How can one small protein satisfy a surface that mixes acidic side chains, arginines, hydroxyl groups and exposed backbone with a few nonpolar spots? Polar groups give up water when they are buried, and they need well-placed partners in return. That is the problem facing this 70-residue minibinder, whose target is a winged helix DNA-binding protein from Sphingomonas.

Target sequence: MTTLSISSYVMAPAPRRPTPSAAPRRSVSDGIIDVAQRAYALNERRTALMGEGLFGDPAWNIMLDLFLSECEGRPLCVTSVCVGARASSATALRYIALLRARGLLDRIADTVDKRRTYVRLTDRGWNAMVDLLDGERGAEAERSGRRGRAAR

Starting binder: HNPLLEIIRAYLTPRQARAFADKAKAVGRAGEEAPIDKFFKDTKALVREHAGLEVTKQQVLEFLEYIRRQ

This is the structural model for those sequences.
């Protein structure tokens, strides 16, 4: 399959390769990753079925997107985080600032390309997400186990 | 052949690409000038941060029309 390149399409010289800063993957069980993926997918489905503007949790979308991306070893630029928040850029930027003030994420300047600013979870933010998602994974397993035993 | 589609595929995660497309659909479906200008400003910032390129309003309008037809 042909990998589509911005340079081949827009006639400009190839942009600087978007090699992210060497941020290591954060490790966590597949069960926790699955909970996070389903939570994000649920938010997507809610918006698709009921429309934007009624239900908003941009901070949660930001935290989920960062969590999943760091599991994948993929650093996110500020503008990408704003897109994933599923809110206006102004709203997303405000929540990034609030989450940073709470010590849950940081902004990190790209040492190679000064146009880029990355957003990453702090250790506190990461651990809070792991704790929350692990609790939900356990609760889901308990509900499924009870239903399976009852169904027999 | 829309350059925004290539940028989206190259620089956004699948989750983010879906969010971007959903926003584009909403903006294009409404067709109002102020939301279109806001989307253009946001898209310009996105492309500049990731690729160091400038997109034109015409390229954004073409993308909105493309997404609307989907």
């Amino acid at each position: 399959m042909t990998t589509l390149s911005i340079s081949s399409y827009v006639m400009a010289p190839a942009p600087r390769r978007p090699t992210p800063s060497a941020a290591p993957r954060r490790s966590v069980s597949d069960g926790i990753i699955d909970v996070a993926q389903r939570a994000y997918a649920l938010n997507e489905r809610r918006t698709a079925l009921m429309g934007e503007g009624l239900f908003g949790d941009p901070a949660w979308n930001i935290m989920l997107d960062l969590f999943l991306s760091e599991c994948e070893g993929r650093p996110l630029c500020v503008t990408s985080v704003c897109v994933g928040a599923r809110a206006s850029s102004a709203t997303a930027l405000r929540y990034i600032a609030l989450l940073r003030a709470r010590g849950l994420l940081d902004r990190i300047a790209d040492t190679v390309d000064k146009r880029r600013t990355y957003v990453r979870l702090t250790d506190r933010g990461w651990n809070a997400m792991v704790d929350l998602l692990d609790g939900e994974r356990g609760a889901e397993a308990e509900r499924s186990g009870r239903r399976g035993r009852a169904a027999r | 052949h829309n350059p925004l589609l290539e940028i989206i595929r190259a620089y956004l995660t699948p989750r983010q690409a879906r969010a971007f497309a959903d926003k584009a659909k909403a903006v294009g479906r409404a067709g109002e000038e102020a939301p279109i200008d806001k989307f253009f400003k946001d898209t310009k910032a996105l492309v500049r941060e990731h690729a160091g390129l400038e997109v034109t309003k015409q390229q954004v309008l073409e993308f909105l029309e493309y997404i609307r037809r989907q």

All structures and effects on binding here are computed, and none has been tested by experiment.

At the start, the binder's helix 2 faces target residues including D65, E72 and V83, while helix 3 lies against target C77, T79 and R116. Each step makes one or more changes to the reference, meaning the best binder so far.

Step 1. If I introduce A10E/F63L, does predicted binding go down?

Result: No, it goes up, and this variant becomes the reference. In helix 1, A10 has no lasting contact, whereas E10 grazes target T19. Position 63, in helix 4, stays off the interface. Elsewhere, binder L12 gains a backbone hydrogen bond to target R74, binder L53 settles against target R16, and binder H50 switches its hydrogen bond from target S80 to T79. The benefit may be indirect, and neither change can be credited alone.

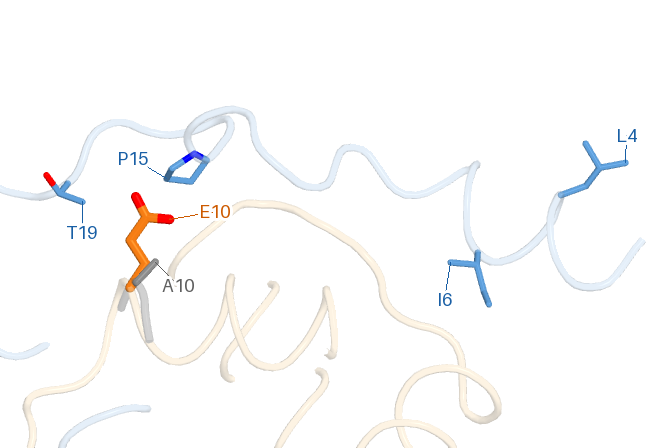
A10E is shown with target I6, P15 and T19, the old side chain in gray, the new one in orange and target residues in blue. Each close-up shows one of several predicted models, with close polar atoms joined by dashes; some don't hold up in repeat predictions, and the text doesn't count them.

Step 2. Should L46Y/E49Q be avoided?

Result: Yes, predicted binding drops. In helix 3, E49 nestles among target C77, T79 and R116 and hydrogen-bonds to the backbone of T79 and T117. Q49 keeps only a hydrogen bond to T79. Y46 preserves leucine's packing and adds a bond to target S80, but the binder shifts, and that gain apparently cannot cover the losses.

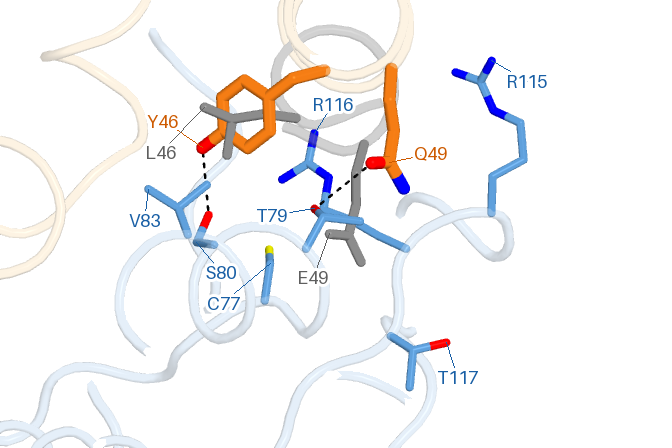
L46Y/E49Q is shown with target C77, T79, S80, V83 and R116.

Step 3. Is the A19D/E49D variant a poorer binder than the reference?

Result: Yes, it is predicted to be far poorer, with no reliable placement on the target. A19, in helix 2, normally fits against target V83 and R86. Aspartate may put a charge too near that valine, while the shorter D49 may miss glutamate's backbone partners.

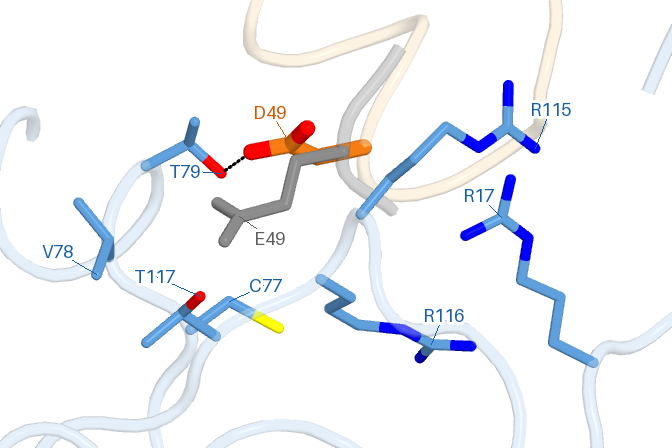
E49D is shown with target C77, T79, R116 and T117.

Step 4. Would K23L hurt how this binder sticks to the target?

Result: Yes, it is predicted to hurt. K23, in helix 2, forms a salt bridge with target E52, which leucine merely brushes. Although other contacts also rearrange, the lost charge pairing is the likeliest cause.

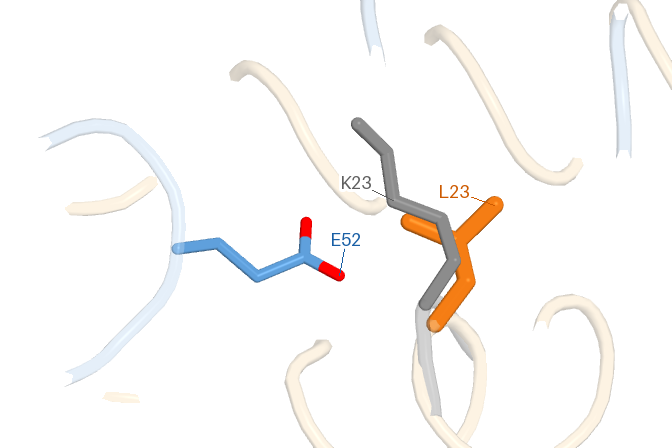
K23L is shown with target E52.

Step 5. Which label fits R15K/Q59V: beneficial, detrimental or neutral?

Result: Strongly detrimental in the prediction, which yields no dependable complex. From helix 2, R15 forms salt bridges with target D65 and E72, hydrogen-bonds to S69 and rests against Y40 and L68. Lysine keeps the charge but probably cannot span those partners as arginine's broad guanidinium group does. Q59, in helix 4, only skims target Y9, though its change may contribute.

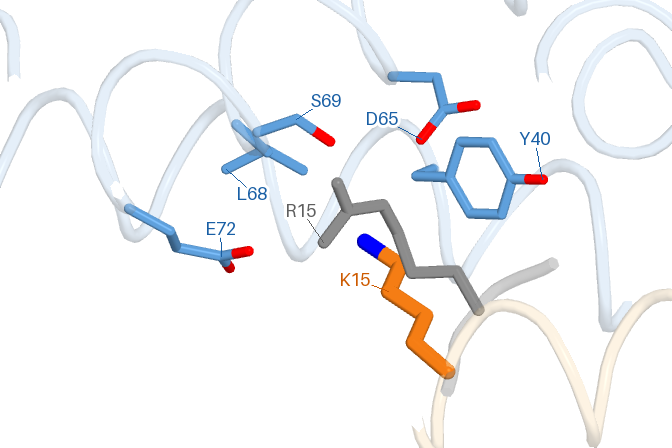
R15K is overlaid on the earlier design's pose, with target Y40, D65, L68, S69 and E72.

Step 6. If I introduce L53Q, does binding go down?

Result: No, predicted binding holds about steady, and the reference stays. This loop leucine leans on target R16, while glutamine just reaches target A14, suggesting that the leucine's packing is dispensable.

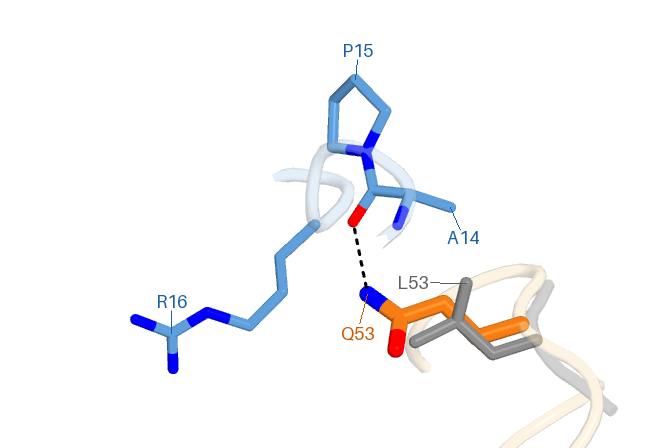
L53Q is shown with target A14, P15 and R16.

Step 7. Should F20D be avoided?

Result: Yes, predicted binding falls sharply, and the binder's position becomes uncertain. F20, in helix 2, makes only glancing contact with target V83, too little to explain the loss. The ring may support the binder's own fold, or a charge may be unwelcome beside the valine.

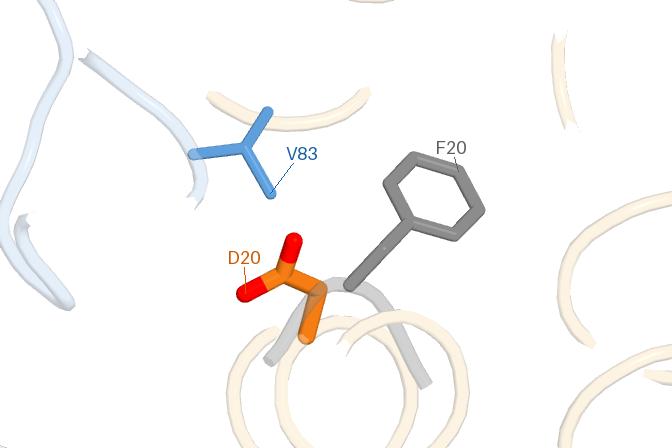
F20D is overlaid on the earlier design's pose, with target V83.

Step 8. Is the E6S/A51I variant a poorer binder than the reference?

Result: Yes, it is computed to be much poorer. Position 6, in helix 1, has no lasting contact either way. A51, in helix 3, lightly meets target P15, R16 and R17, but isoleucine does not, and binder Y11 and L53 lose their packing along the same loop. Extra bulk may displace that loop, although A51I is not tested alone.

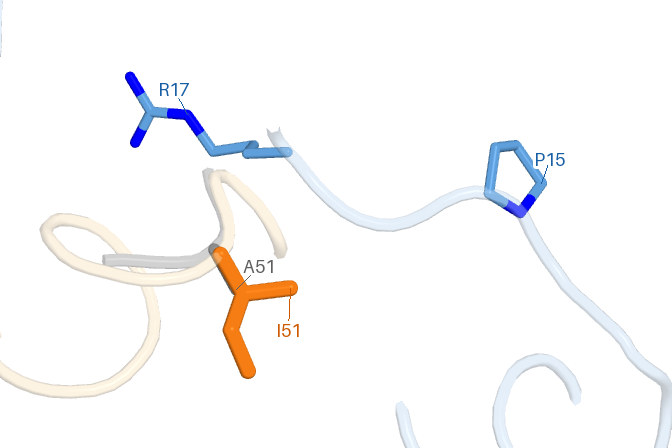
A51I is shown with target P15 and R17.

Step 9. Would D42L/E49Q hurt how the binder sticks?

Result: Yes, it is predicted to hurt badly. In helix 3, D42L trades a hydrogen bond to target S89 for packing against V83. Q49 still bonds to target T79 and now reaches the backbone of R115, but loses R17, C77 and T117. Both changes remove negative charge facing an arginine-rich target, so either could be responsible.

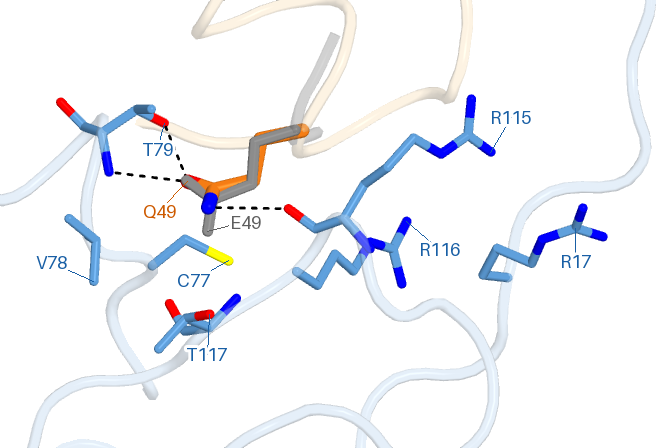
E49Q is shown with target R17, C77, T79, R115, R116 and T117.

Step 10. Is L12W/F20L beneficial, detrimental or neutral?

Result: Highly detrimental to modeled binding, with no trustworthy bound arrangement. L12, in the loop before helix 2, sits against target S80 and bonds through its backbone to target R74. Tryptophan may crowd this spot, while leucine may underfill the space left by binder F20.

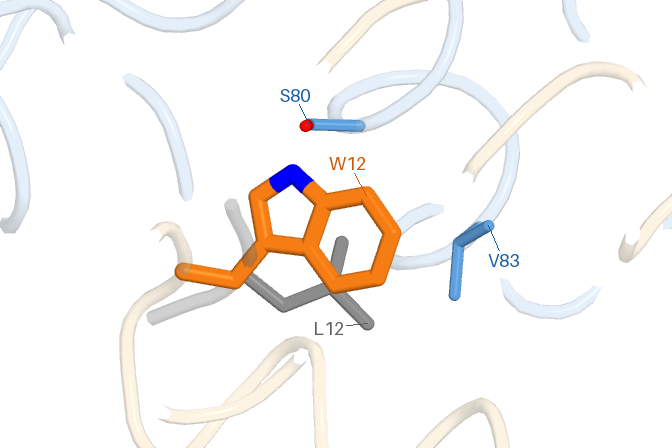
L12W is shown with target S80 and V83.

Step 11. So if I introduce L12W alone, does binding go down?

Result: Yes, predicted binding drops steeply. W12 loses the backbone bond and only skirts target R74, S80 and V83. The binder shifts, and its Q16 lets go of the target's S80 backbone. This change is thus damaging even without F20L, probably because the ring is too large.

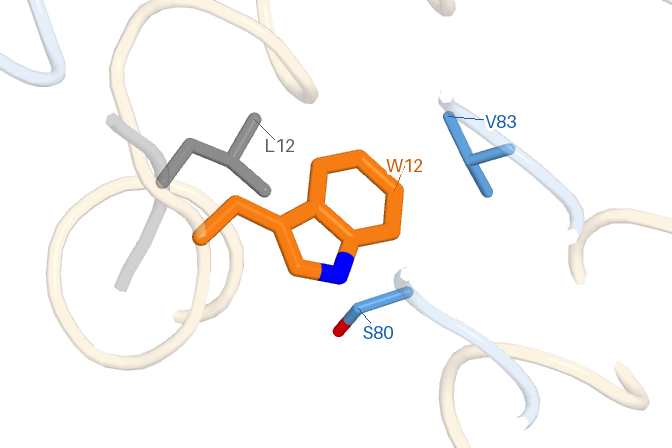
L12W is shown on its own with target S80 and V83.

Step 12. Should R15E/L46Y be avoided?

Result: Yes, predicted binding is far weaker, and no convincing complex emerges. R15E would point a negative charge at target D65 and E72, presumably replacing attraction with repulsion. Tyrosine may add strain where binder L46 meets target T79 and V83, but its share is unknown.

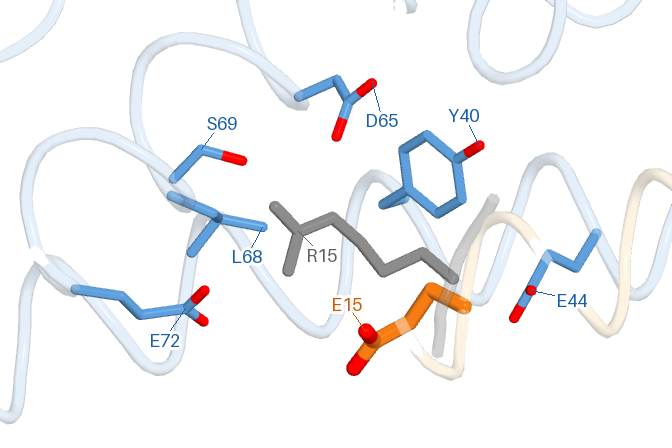
R15E is overlaid on the earlier design's pose, with target Y40, E44, D65 and E72.

Step 13. Is the H1Y variant a poorer binder than the reference?

Result: No, it is predicted to be roughly equivalent and is not carried forward. Neither residue at the binder's N-terminus stays in touch with the target.

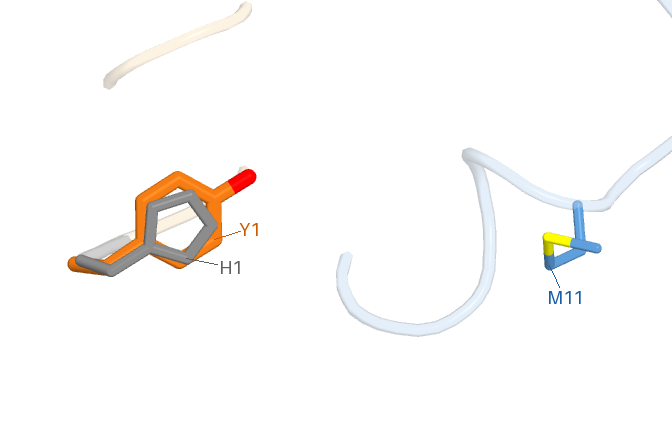
H1Y is shown with target M11.

Step 14. Would E49D/Q59V hurt how the binder sticks?

Result: Yes, it is expected to hurt. D49 retains contact with target T79 and R116 but loses R17, C77 and the bonds to the T79 and T117 backbone. Position 59 merely swaps a faint contact with target Y9 for one with I6. Since charge is preserved, glutamate's reach seems to matter, though Q59V cannot be ruled out.

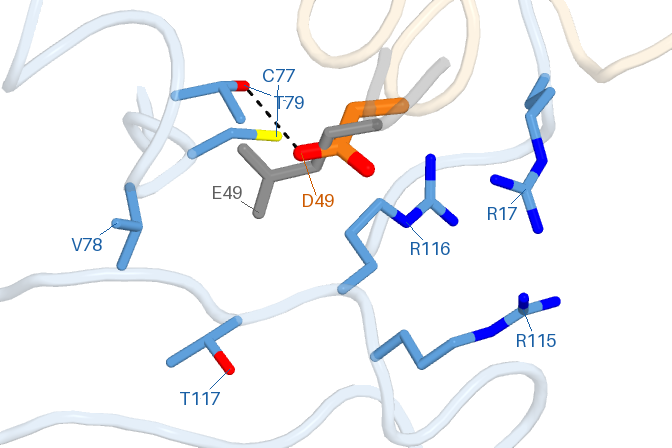
E49D is shown with target R17, C77, T79, R116 and T117.

Step 15. Which label fits H50N: beneficial, detrimental or neutral?

Result: Beneficial for predicted binding, and this variant becomes the reference. In helix 3, asparagine keeps histidine's packing against target C77 and its bonds to T79 and R116, and adds a hydrogen bond to S80. The compact amide appears well suited to these neighboring hydroxyls. Binder Y11 and K38 also gain bonds to target R74 and S89, respectively, while binder L12 loses its packing against target S80.

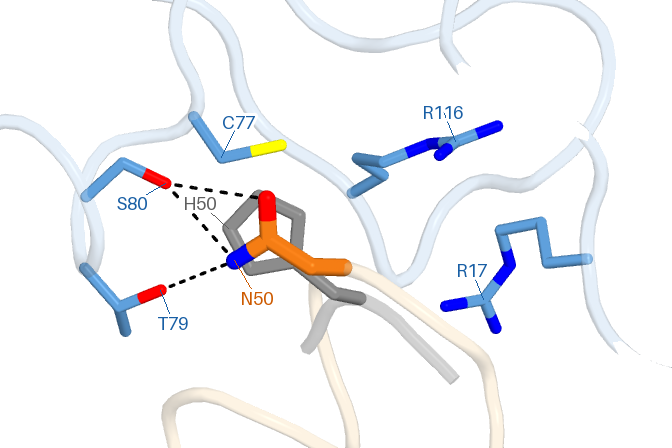
H50N is shown with target C77, T79, S80 and R116.

Step 16. If I introduce D22H, does binding go down?

Result: No, computed binding stays about level, and the reference keeps D22. In helix 2, histidine gives up a salt bridge with target R86 for light contact with T47 and A48, and binder R18 ends up near the like-charged target R86. Added packing by binder L12 and R18 may compensate.

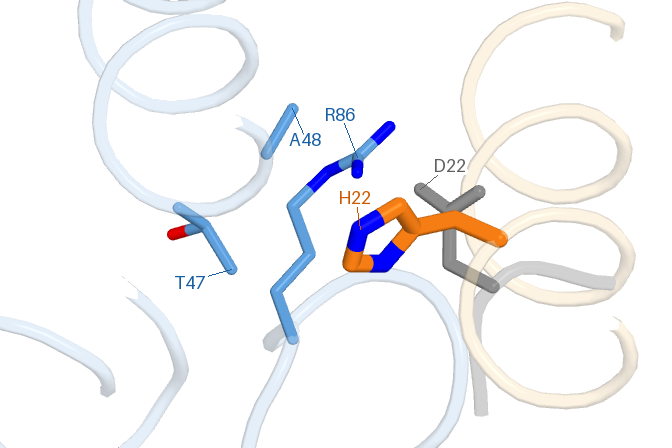
D22H is shown with target T47, A48 and R86.

The best design overall carries A10E/H50N/F63L. It is predicted to bind far better than the start, through a confidently modeled interface in which its E10 forms a salt bridge with target R16.

Final binder: HNPLLEIIREYLTPRQARAFADKAKAVGRAGEEAPIDKFFKDTKALVRENAGLEVTKQQVLELLEYIRRQ

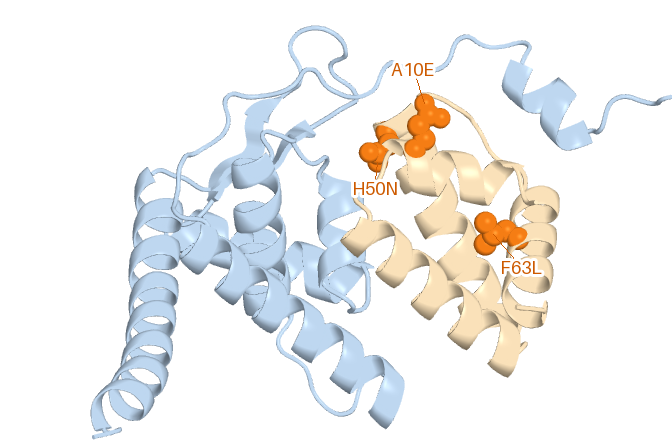
The final complex shows the target in pale blue, the binder in pale orange and the side chains that differ from the start as orange spheres.

What, then, does this target want? In binder helix 2, the predictions favor arginine at 15 for the acidic patch of target D65 and E72, with lysine at 23 for target E52. In helix 3, they favor a full-length glutamate at 49 to reach the target backbone at T79 and T117, and asparagine at 50 for the hydroxyls of target T79 and S80. The case for positions 15 and 49 rests on contacts and paired changes, and E10 and L63 are supported only together.

Around these polar anchors, the predictions favor keeping the binder's nonpolar L12, A19, F20, L46 and A51, along with D42 facing target S89. Binder positions 1, 22 and 53 tolerate the substitutions tried. The models argue against a bulky ring at 12, an acid at 19 or 20 near target V83, and even conservative replacements at 15 and 49, where shape and reach appear to count as well as charge.